Side-chain replacements in a minibinder against a Mytilus C-type lectin domain-containing protein

The target was a C-type lectin domain-containing protein from Mytilus, or possibly one domain of it.

Target sequence: MSFIYNKDTKRCILHSKTFKYCQPKETETGWNMYLLTEIGSRCPSDIGGFMHYRHLDLCYNFNPEHYIDYLGHIKQTCSSYSGELLRIDSQERQTYIEHILEGRTTTRVAIQGHSNNPGNVWTFDDGTQLPYTNWRSGDPAYGSHLQIFTNDAWTSQDKLELNKNNIFLCERIP

Starting binder: SYSDYLFRLFMKEKKDGTRIVRLFMIDPKGKKKKVAELIGKPSDKELLRFLRRIEKKYNRRIVPIN

Structure prediction before any mutation:
């Protein structure tokens, strides 16, 4: 029963791959955030640690992003999971994503959406026009790639924020 | 069952050693409700027992979202 916490070293020993409790490093808010994922997920379990939201039949994961980023890297990472950048194609998906992002200190969240030229039509990777948008006032503006800003509204950007906590979301077919 | 519900869990350890755990349940309509809370100085064993009770009650696994 001591395999959970070693009191002599004050280090955590993983009890299971789905839960890790360690002496936390303080985040900007001081909170560590977790989800409770369903047992019997419809999501493939082979790679990427995809979480299932049964109500929308959505399989997704969170990915930290490095300081230097461009669209190829994040798309390639999602593709390596046999997935793609997350689509937000409805208010229902937007609402769910807002709930799972609440309380994070994340500056930008990259999701699927781009425009070949600023001011033009915005599409998913397969060329489908975005059926739903949640642009911040004044967006889309200069950038050609879709990001969620810290207040859950969308912005158009060419790069992630330097020296900031950024993530990207992948999805996969259940 | 709770199969359509979203559960978010938050944990914090204050400098004085106080540990706070809060579990929120969000129904399909987006209504949020706090359904469990632990505030105090539980041992690691006691904390893990509390977390395992949550997993069993809701038939779910707790996963960090970093």
């Amino acid at each position: 029963m001591s395999f959970i916490y070693n009191k002599d070293t004050k280090r955590c020993i993983l009890h299971s791959k789905t839960f890790k409790y360690c002496q936390p490093k303080e985040t900007e808010t001081g909170w560590n955030m977790y989800l409770l994922t369903e047992i019997g997920s419809r999501c493939p379990s082979d790679i990427g640690g995809f979480m299932h939201y049964r109500h929308l039949d959505l399989c997704y994961n969170f990915n930290p992003e490095h300081y230097i980023d461009y669209l190829g890297h994040i798309k390639q990472t999602c593709s390596s999971y046999s997935g793609e950048l997350l689509r937000i194609d409805s208010q229902e998906r937007q609402t769910y994503i807002e709930h799972i992002l609440e309380g994070r200190t994340t500056t930008r969240v990259a999701i699927q959406g781009h425009s070949n030229n600023p001011g033009n039509v915005w599409t998913f990777d397969d060329g489908t026009q975005l059926p739903y948008t949640n642009w911040r006032s004044g967006d889309p503006a200069y950038g050609s790639h879709l990001q969620i800003f810290t207040n859950d509204a969308w912005t158009s950007q060419d790069k992630l924020e330097l020296n900031k906590n950024n993530i990207f979301l992948c999805e996969r077919i259940p | 069952s709770y199969s359509d519900y979203l559960f978010r869990l938050f944990m914090k350890e204050k400098k004085d050693g106080t540990r706070i755990v809060r579990l929120f349940m969000i129904d399909p309509k987006g209504k949020k409700k706090k359904v469990a809370e632990l505030i105090g100085k539980p041992s690691d064993k006691e904390l893990l027992r509390f977390l395992r009770r949550i997993e069993k009650k809701y038939n779910r696994r707790i996963v960090p979202i970093n």

All structures and binding outcomes here were predicted computationally, and none was measured in an assay.

1. For Arg60→Glu, in the binder's fourth strand, predicted binding was lower. The arginine had lain against target Leu36, Thr37 and Glu38, forming a salt bridge with the last. The variant could not be placed reliably, but a carboxylate beside Glu38 would plausibly be repelled. The starting design remained the incumbent.

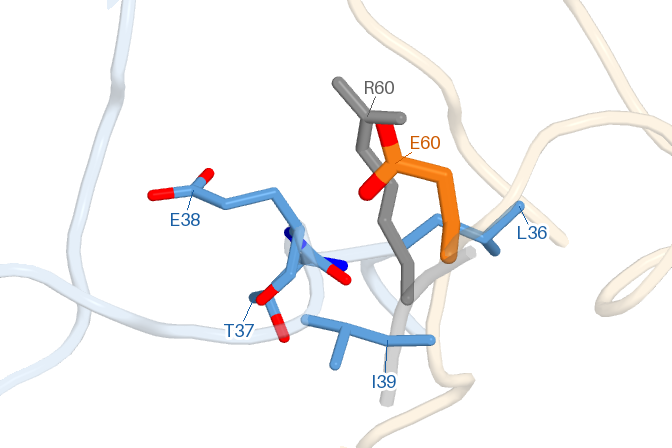
Arg60→Glu near target Leu36, Thr37 and Glu38, with the old side chain gray, the new one orange and the target's residues blue. Only one of the repeated predictions is pictured each time, with dashes for its possible hydrogen bonds; the description keeps to bonds found in a majority of the models.

2. Under Asp4→Trp, in the binder's N-terminal loop, predicted affinity held steady. The aspartate had grazed target Tyr53 and His55, whereas the indole settled against His55. That closer contact brought no evident benefit, and the replacement was not kept.

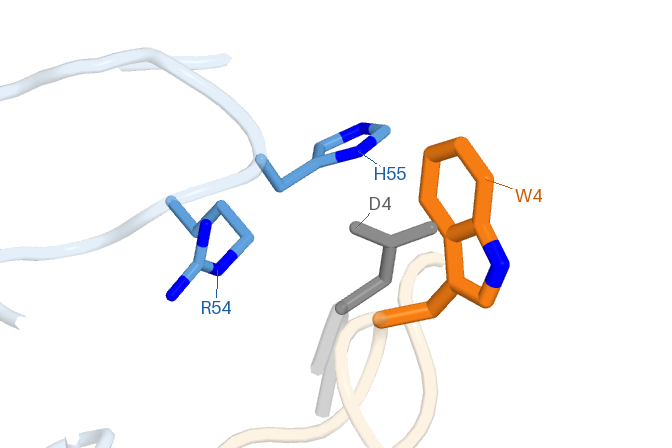
Asp4→Trp beside target Arg54 and His55.

3. When Phe10→Tyr was modeled in the binder's first strand, the complex was about as stable as before. Both rings rested on target Trp31 and Met33, so the hydroxyl apparently added little. Binder Leu6 gained contact with target Tyr53, while binder Phe7 lost its backbone hydrogen bond to target Leu36. The incumbent stood.

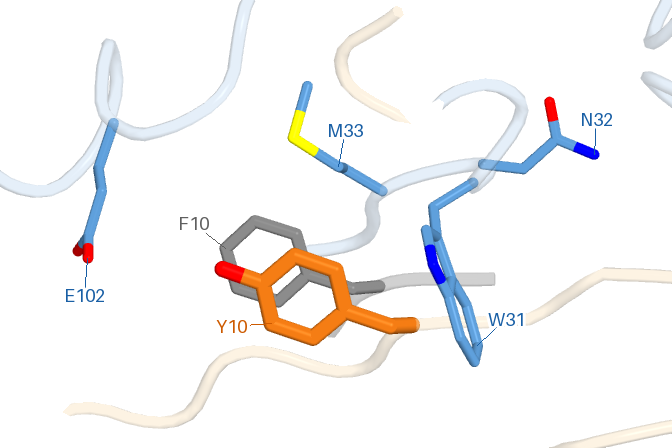
Phe10→Tyr with target Trp31, Asn32, Met33 and Glu102.

4. Were the binder to take on Phe7→His, the predicted result would be weaker binding. This first-strand phenylalanine had both paired with the backbone of target Leu36 and lain against that residue. The variant had no dependable placement, though a smaller, more polar ring probably suited the leucine less well. Phenylalanine stayed.

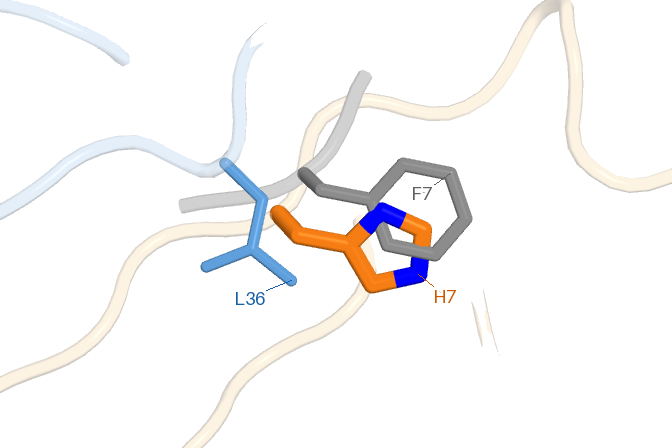
Phe7→His next to target Leu36.

5. For Arg19→Ile, in the binder's second strand, computed binding fell. The arginine had made no consistent target contact, and the variant's position on the target was uncertain, so the contacts did not explain the loss. The replacement was discarded.

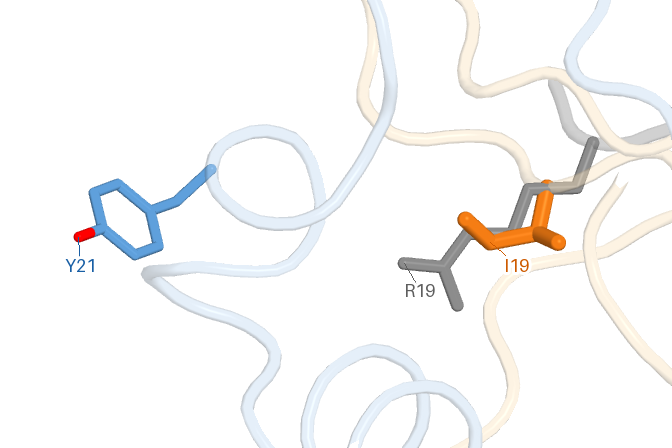
Arg19→Ile shown with target Tyr21.

6. Under Arg8→Lys and Pro64→Arg together, predicted affinity went up. In the first strand, lysine preserved the hydrogen bonds to the backbone of target His99 and Glu102 but gave up contact with Ile100. In the fourth, arginine retained proline's contact with target Tyr34 and added a hydrogen bond to Asn32, despite approaching the like-charged Lys25. Binder Ser3 and Ile54 also reached target Arg54 and Leu36, respectively, and binder Asn66 hydrogen-bonded to the backbone of target Trp31. The added polar contacts may have helped, but neither replacement was tested alone. This variant became the incumbent.

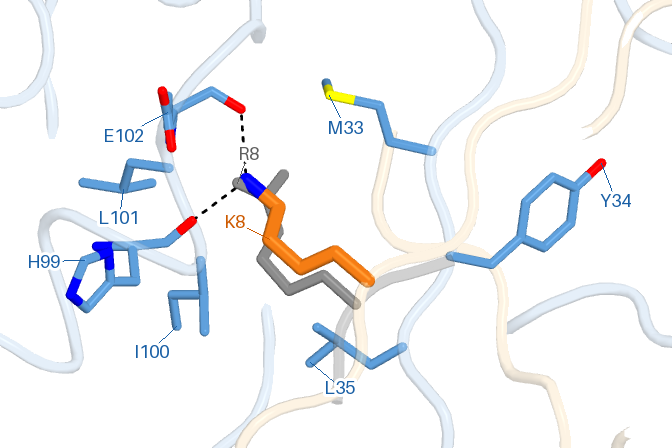
Arg8→Lys among target Leu35, His99, Ile100 and Glu102.

7. When Arg60→Asn and Ile65→Tyr were modeled, the complex was greatly destabilized, and no trustworthy arrangement emerged. Asparagine could not maintain the salt bridge to target Glu38. Ile65, in the binder's C-terminal loop, had nestled among target Met33, Tyr34, Leu35, Met51 and Phe62, its backbone hydrogen-bonded to Met33 and Arg104. Tyrosine may have been too bulky and polar for that hydrophobic site, although the two effects could not be separated. Neither replacement was kept.

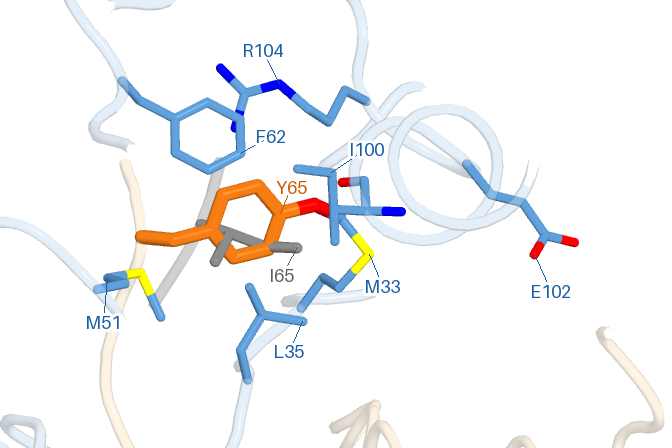
Ile65→Tyr among target Met33, Leu35, Met51 and Phe62.

8. Were the binder to adopt Arg60→Lys and Arg64→Pro, binding would be expected to weaken. Lysine still formed the salt bridge with target Glu38 but lacked arginine's hydrogen bond to the Leu36 backbone. Proline touched target Pro24 and Tyr34 and forfeited the bond to Asn32. Binder Ile65 and Asn66 also lost their hydrogen bonds to target Arg104 and Trp31, suggesting a loosened C-terminus, though either replacement could have been responsible. The incumbent was retained.

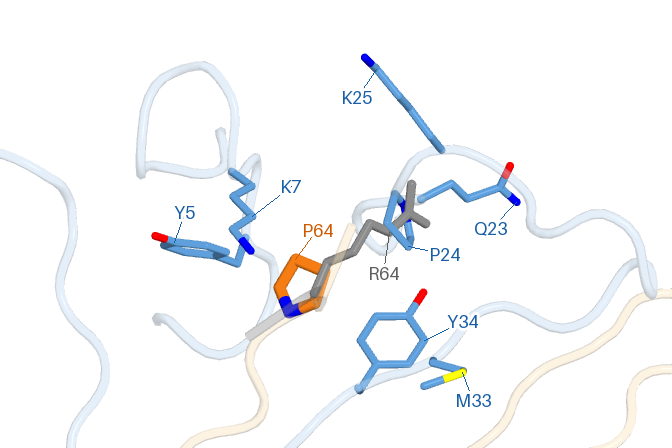
Arg64→Pro near target Pro24, Lys25 and Tyr34.

9. For Lys45→Glu with Arg52→Lys, both in the binder's helix, predicted binding was steady. Position 45 had no lasting target contact with either charge. At 52, arginine had leaned on target Met1 and Leu14, whereas lysine only brushed His15. Those contacts seemed to matter little, and the pair was not adopted.

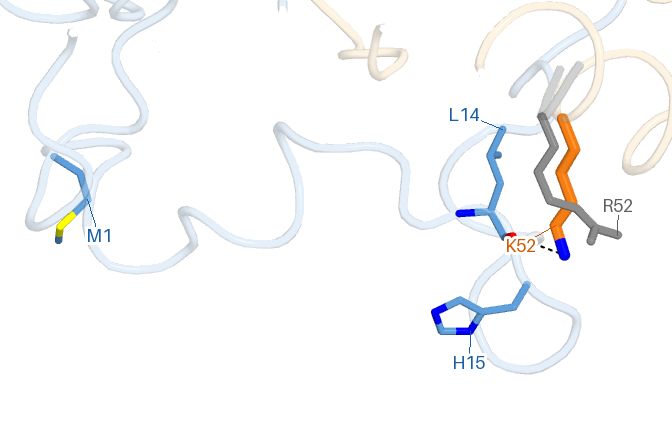
Arg52→Lys with target Met1, Leu14 and His15.

10. Under Arg61→Tyr, in the fourth strand, computed affinity was essentially unchanged. Tyrosine removed a positive charge from beside target Arg11, still touched Arg11 and Ile39, and preserved the backbone pairing with Thr37. The main chain may have counted for more here than the side chain. Arginine stayed.

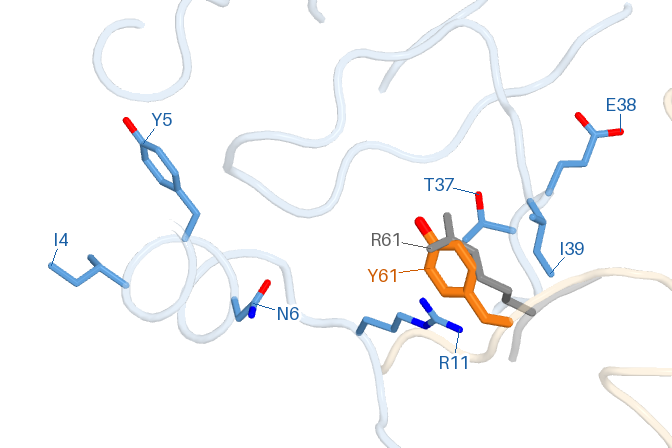
Arg61→Tyr beside target Arg11, Thr37 and Ile39.

11. When Lys12→Tyr and Arg52→Tyr were modeled, the stability of the complex was unaffected. The first-strand tyrosine met target Gly30 and Trp31, as lysine had, and the helical one kept contact with target Leu14 but not Met1. The rings apparently offered little beyond what the long aliphatic stems had supplied, and the incumbent stood.

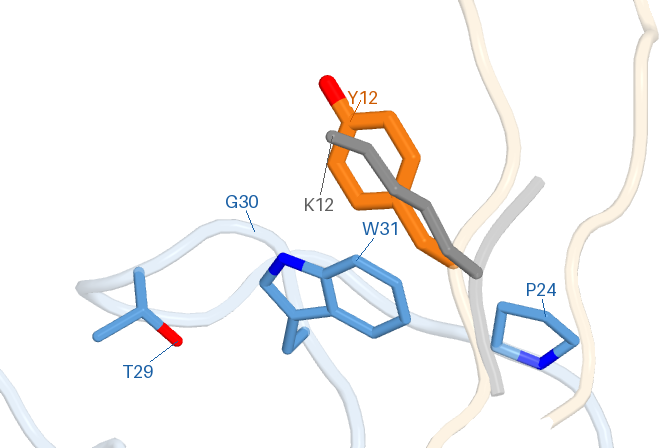
Lys12→Tyr near target Gly30 and Trp31.

12. Were the binder to carry Leu9→Phe, no real change in binding would be predicted. Either first-strand residue paired with the backbone of target Tyr34 and lay against Tyr34 and Leu36. The site seemed to accommodate a larger hydrophobic group without rewarding it, and leucine remained.

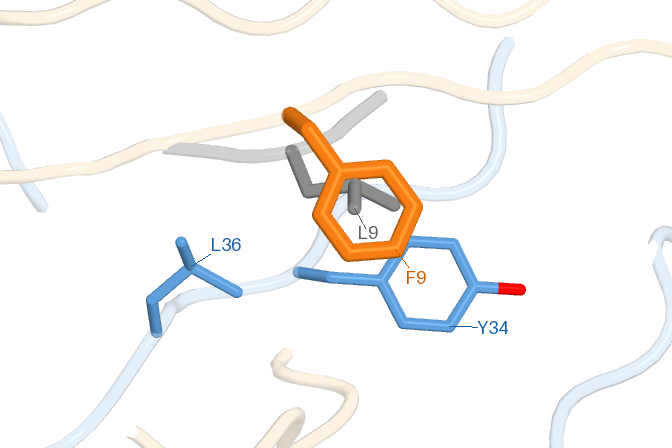
Leu9→Phe against target Tyr34 and Leu36.

13. For Arg19→Pro, predicted binding stayed level. The incumbent's arginine had just skimmed target Gln23, and proline made no persistent contact, although binder Arg22 now reached target Trp31. Proline often disrupts strands, and the contacts did not reveal why it was tolerated where isoleucine, in the starting design, had not been. It was not carried forward.

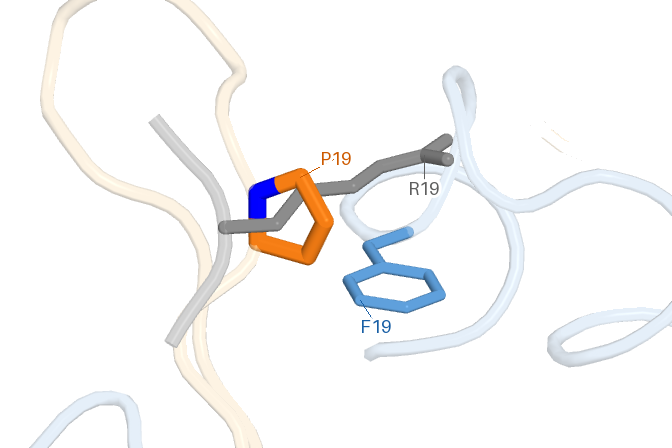
Arg19→Pro with target Phe19, the old binder superimposed on the new pose.

14. Under Arg60→Ala, predicted affinity rose. Alanine touched only target Leu36, giving up the hydrogen bond to its backbone, the Thr37 contact and the Glu38 salt bridge. Binder Lys8 gained contact with target Leu35, but other contacts lapsed, so the interface offered no clear explanation. The salt bridge was evidently dispensable. Perhaps a small neutral residue sat more easily here, and glutamate had suffered from its own charge. This variant became the incumbent.

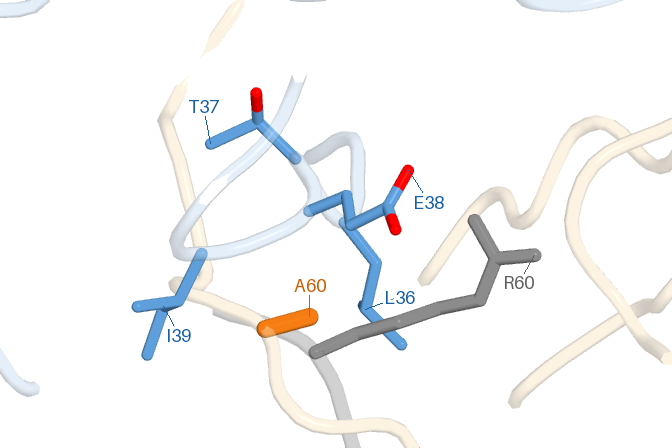
Arg60→Ala beside target Leu36, Thr37 and Glu38.

15. When Ser1→Asp was modeled, the complex was neither stabilized nor destabilized. The serine had made no regular target contact, and aspartate only glanced off target Arg54. Opposite charges probably gained little from so loose an encounter at the chain's end. Serine was retained.

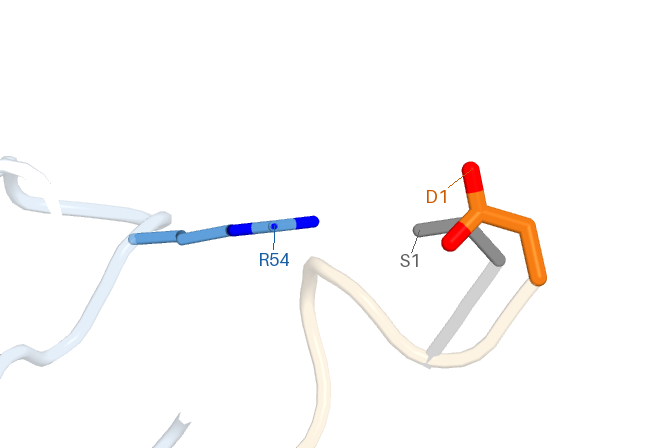
Ser1→Asp near target Arg54.

16. Were the binder to take on Tyr2→Leu, the predicted result would be a large improvement in binding. Tyrosine had found no settled contact from the N-terminal loop, whereas leucine lay along target Leu36, Thr37 and Glu38. Binder Asp4 also came against target His55 and hydrogen-bonded to its backbone, while binder Ser3 left target Arg54. The smaller, branched side chain probably fitted where the phenol had not, letting the loop settle onto the target. This variant became the incumbent.

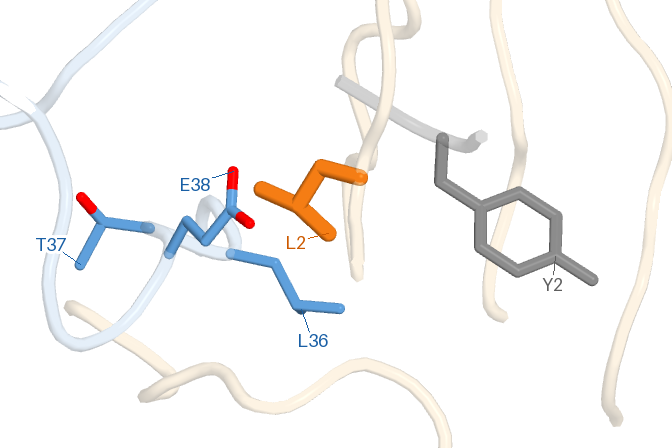
Tyr2→Leu with target Leu36, Thr37 and Glu38.

17. For Leu2→Arg with Leu6→Phe, computed binding was about the same. Of leucine's contacts at position 2, arginine kept only target Glu38, whose charge may have suited it. In the first strand, phenylalanine still met target Tyr96 and His99 but exchanged Ile100 for Tyr53. Binder Asp4 shifted its hydrogen bond from the backbone of target His55 to the side chain. The replacements may have been individually neutral or offset one another, and neither was kept.

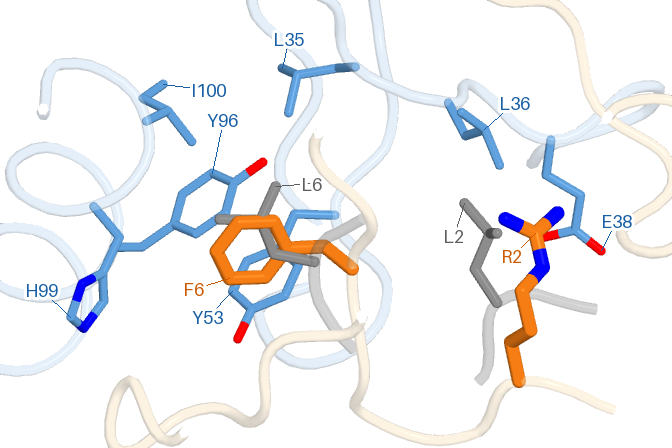
Leu2→Arg and Leu6→Phe among target Glu38, Tyr53, Tyr96, His99 and Ile100.

The best design was variant 16, which carried Tyr2→Leu, Arg8→Lys, Arg60→Ala and Pro64→Arg. It was predicted to bind far better than the starting design, with a confidently modeled interface.

Final binder: SLSDYLFKLFMKEKKDGTRIVRLFMIDPKGKKKKVAELIGKPSDKELLRFLRRIEKKYNARIVRIN

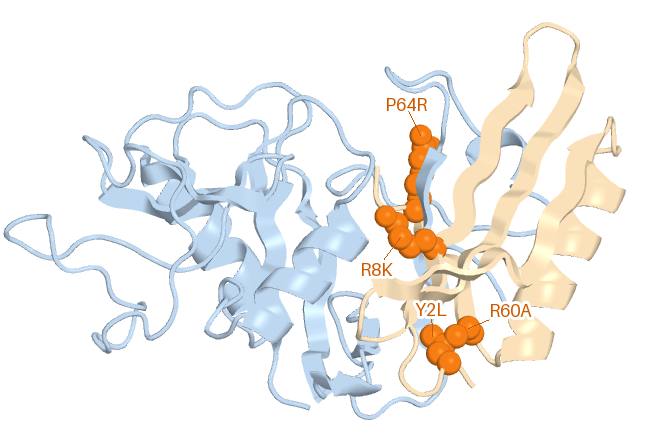
The whole final complex, with the target pale blue, the binder pale orange and the side chains that differ from the start as orange spheres.

Overall, the predictions favored a binder that paired its backbone with the target's stretch from Asn32 to Thr37, through binder positions 7, 9 and 11 in one segment and 61, 63 and 65 in the other. Hydrophobic side chains accompanied that pairing: Phe7 against target Leu36, leucine or phenylalanine at 9 against target Tyr34, an aromatic ring at 10 against target Trp31 and Met33, and Ile65 among target Met33, Leu35 and Phe62.

Around that core, the clearest predicted gains came from leucine at binder position 2 and a small, neutral alanine at 60. Lys8 and Arg64, both long hydrogen-bond donors, were favored as a pair. The predictions argued against glutamate at 60, histidine at 7 and, for unclear reasons, isoleucine at 19, as well as the combinations of Asn60 with Tyr65 and Lys60 with Pro64. Variants with new aromatic rings at binder positions 4, 12, 52 or 61 offered no predicted advantage.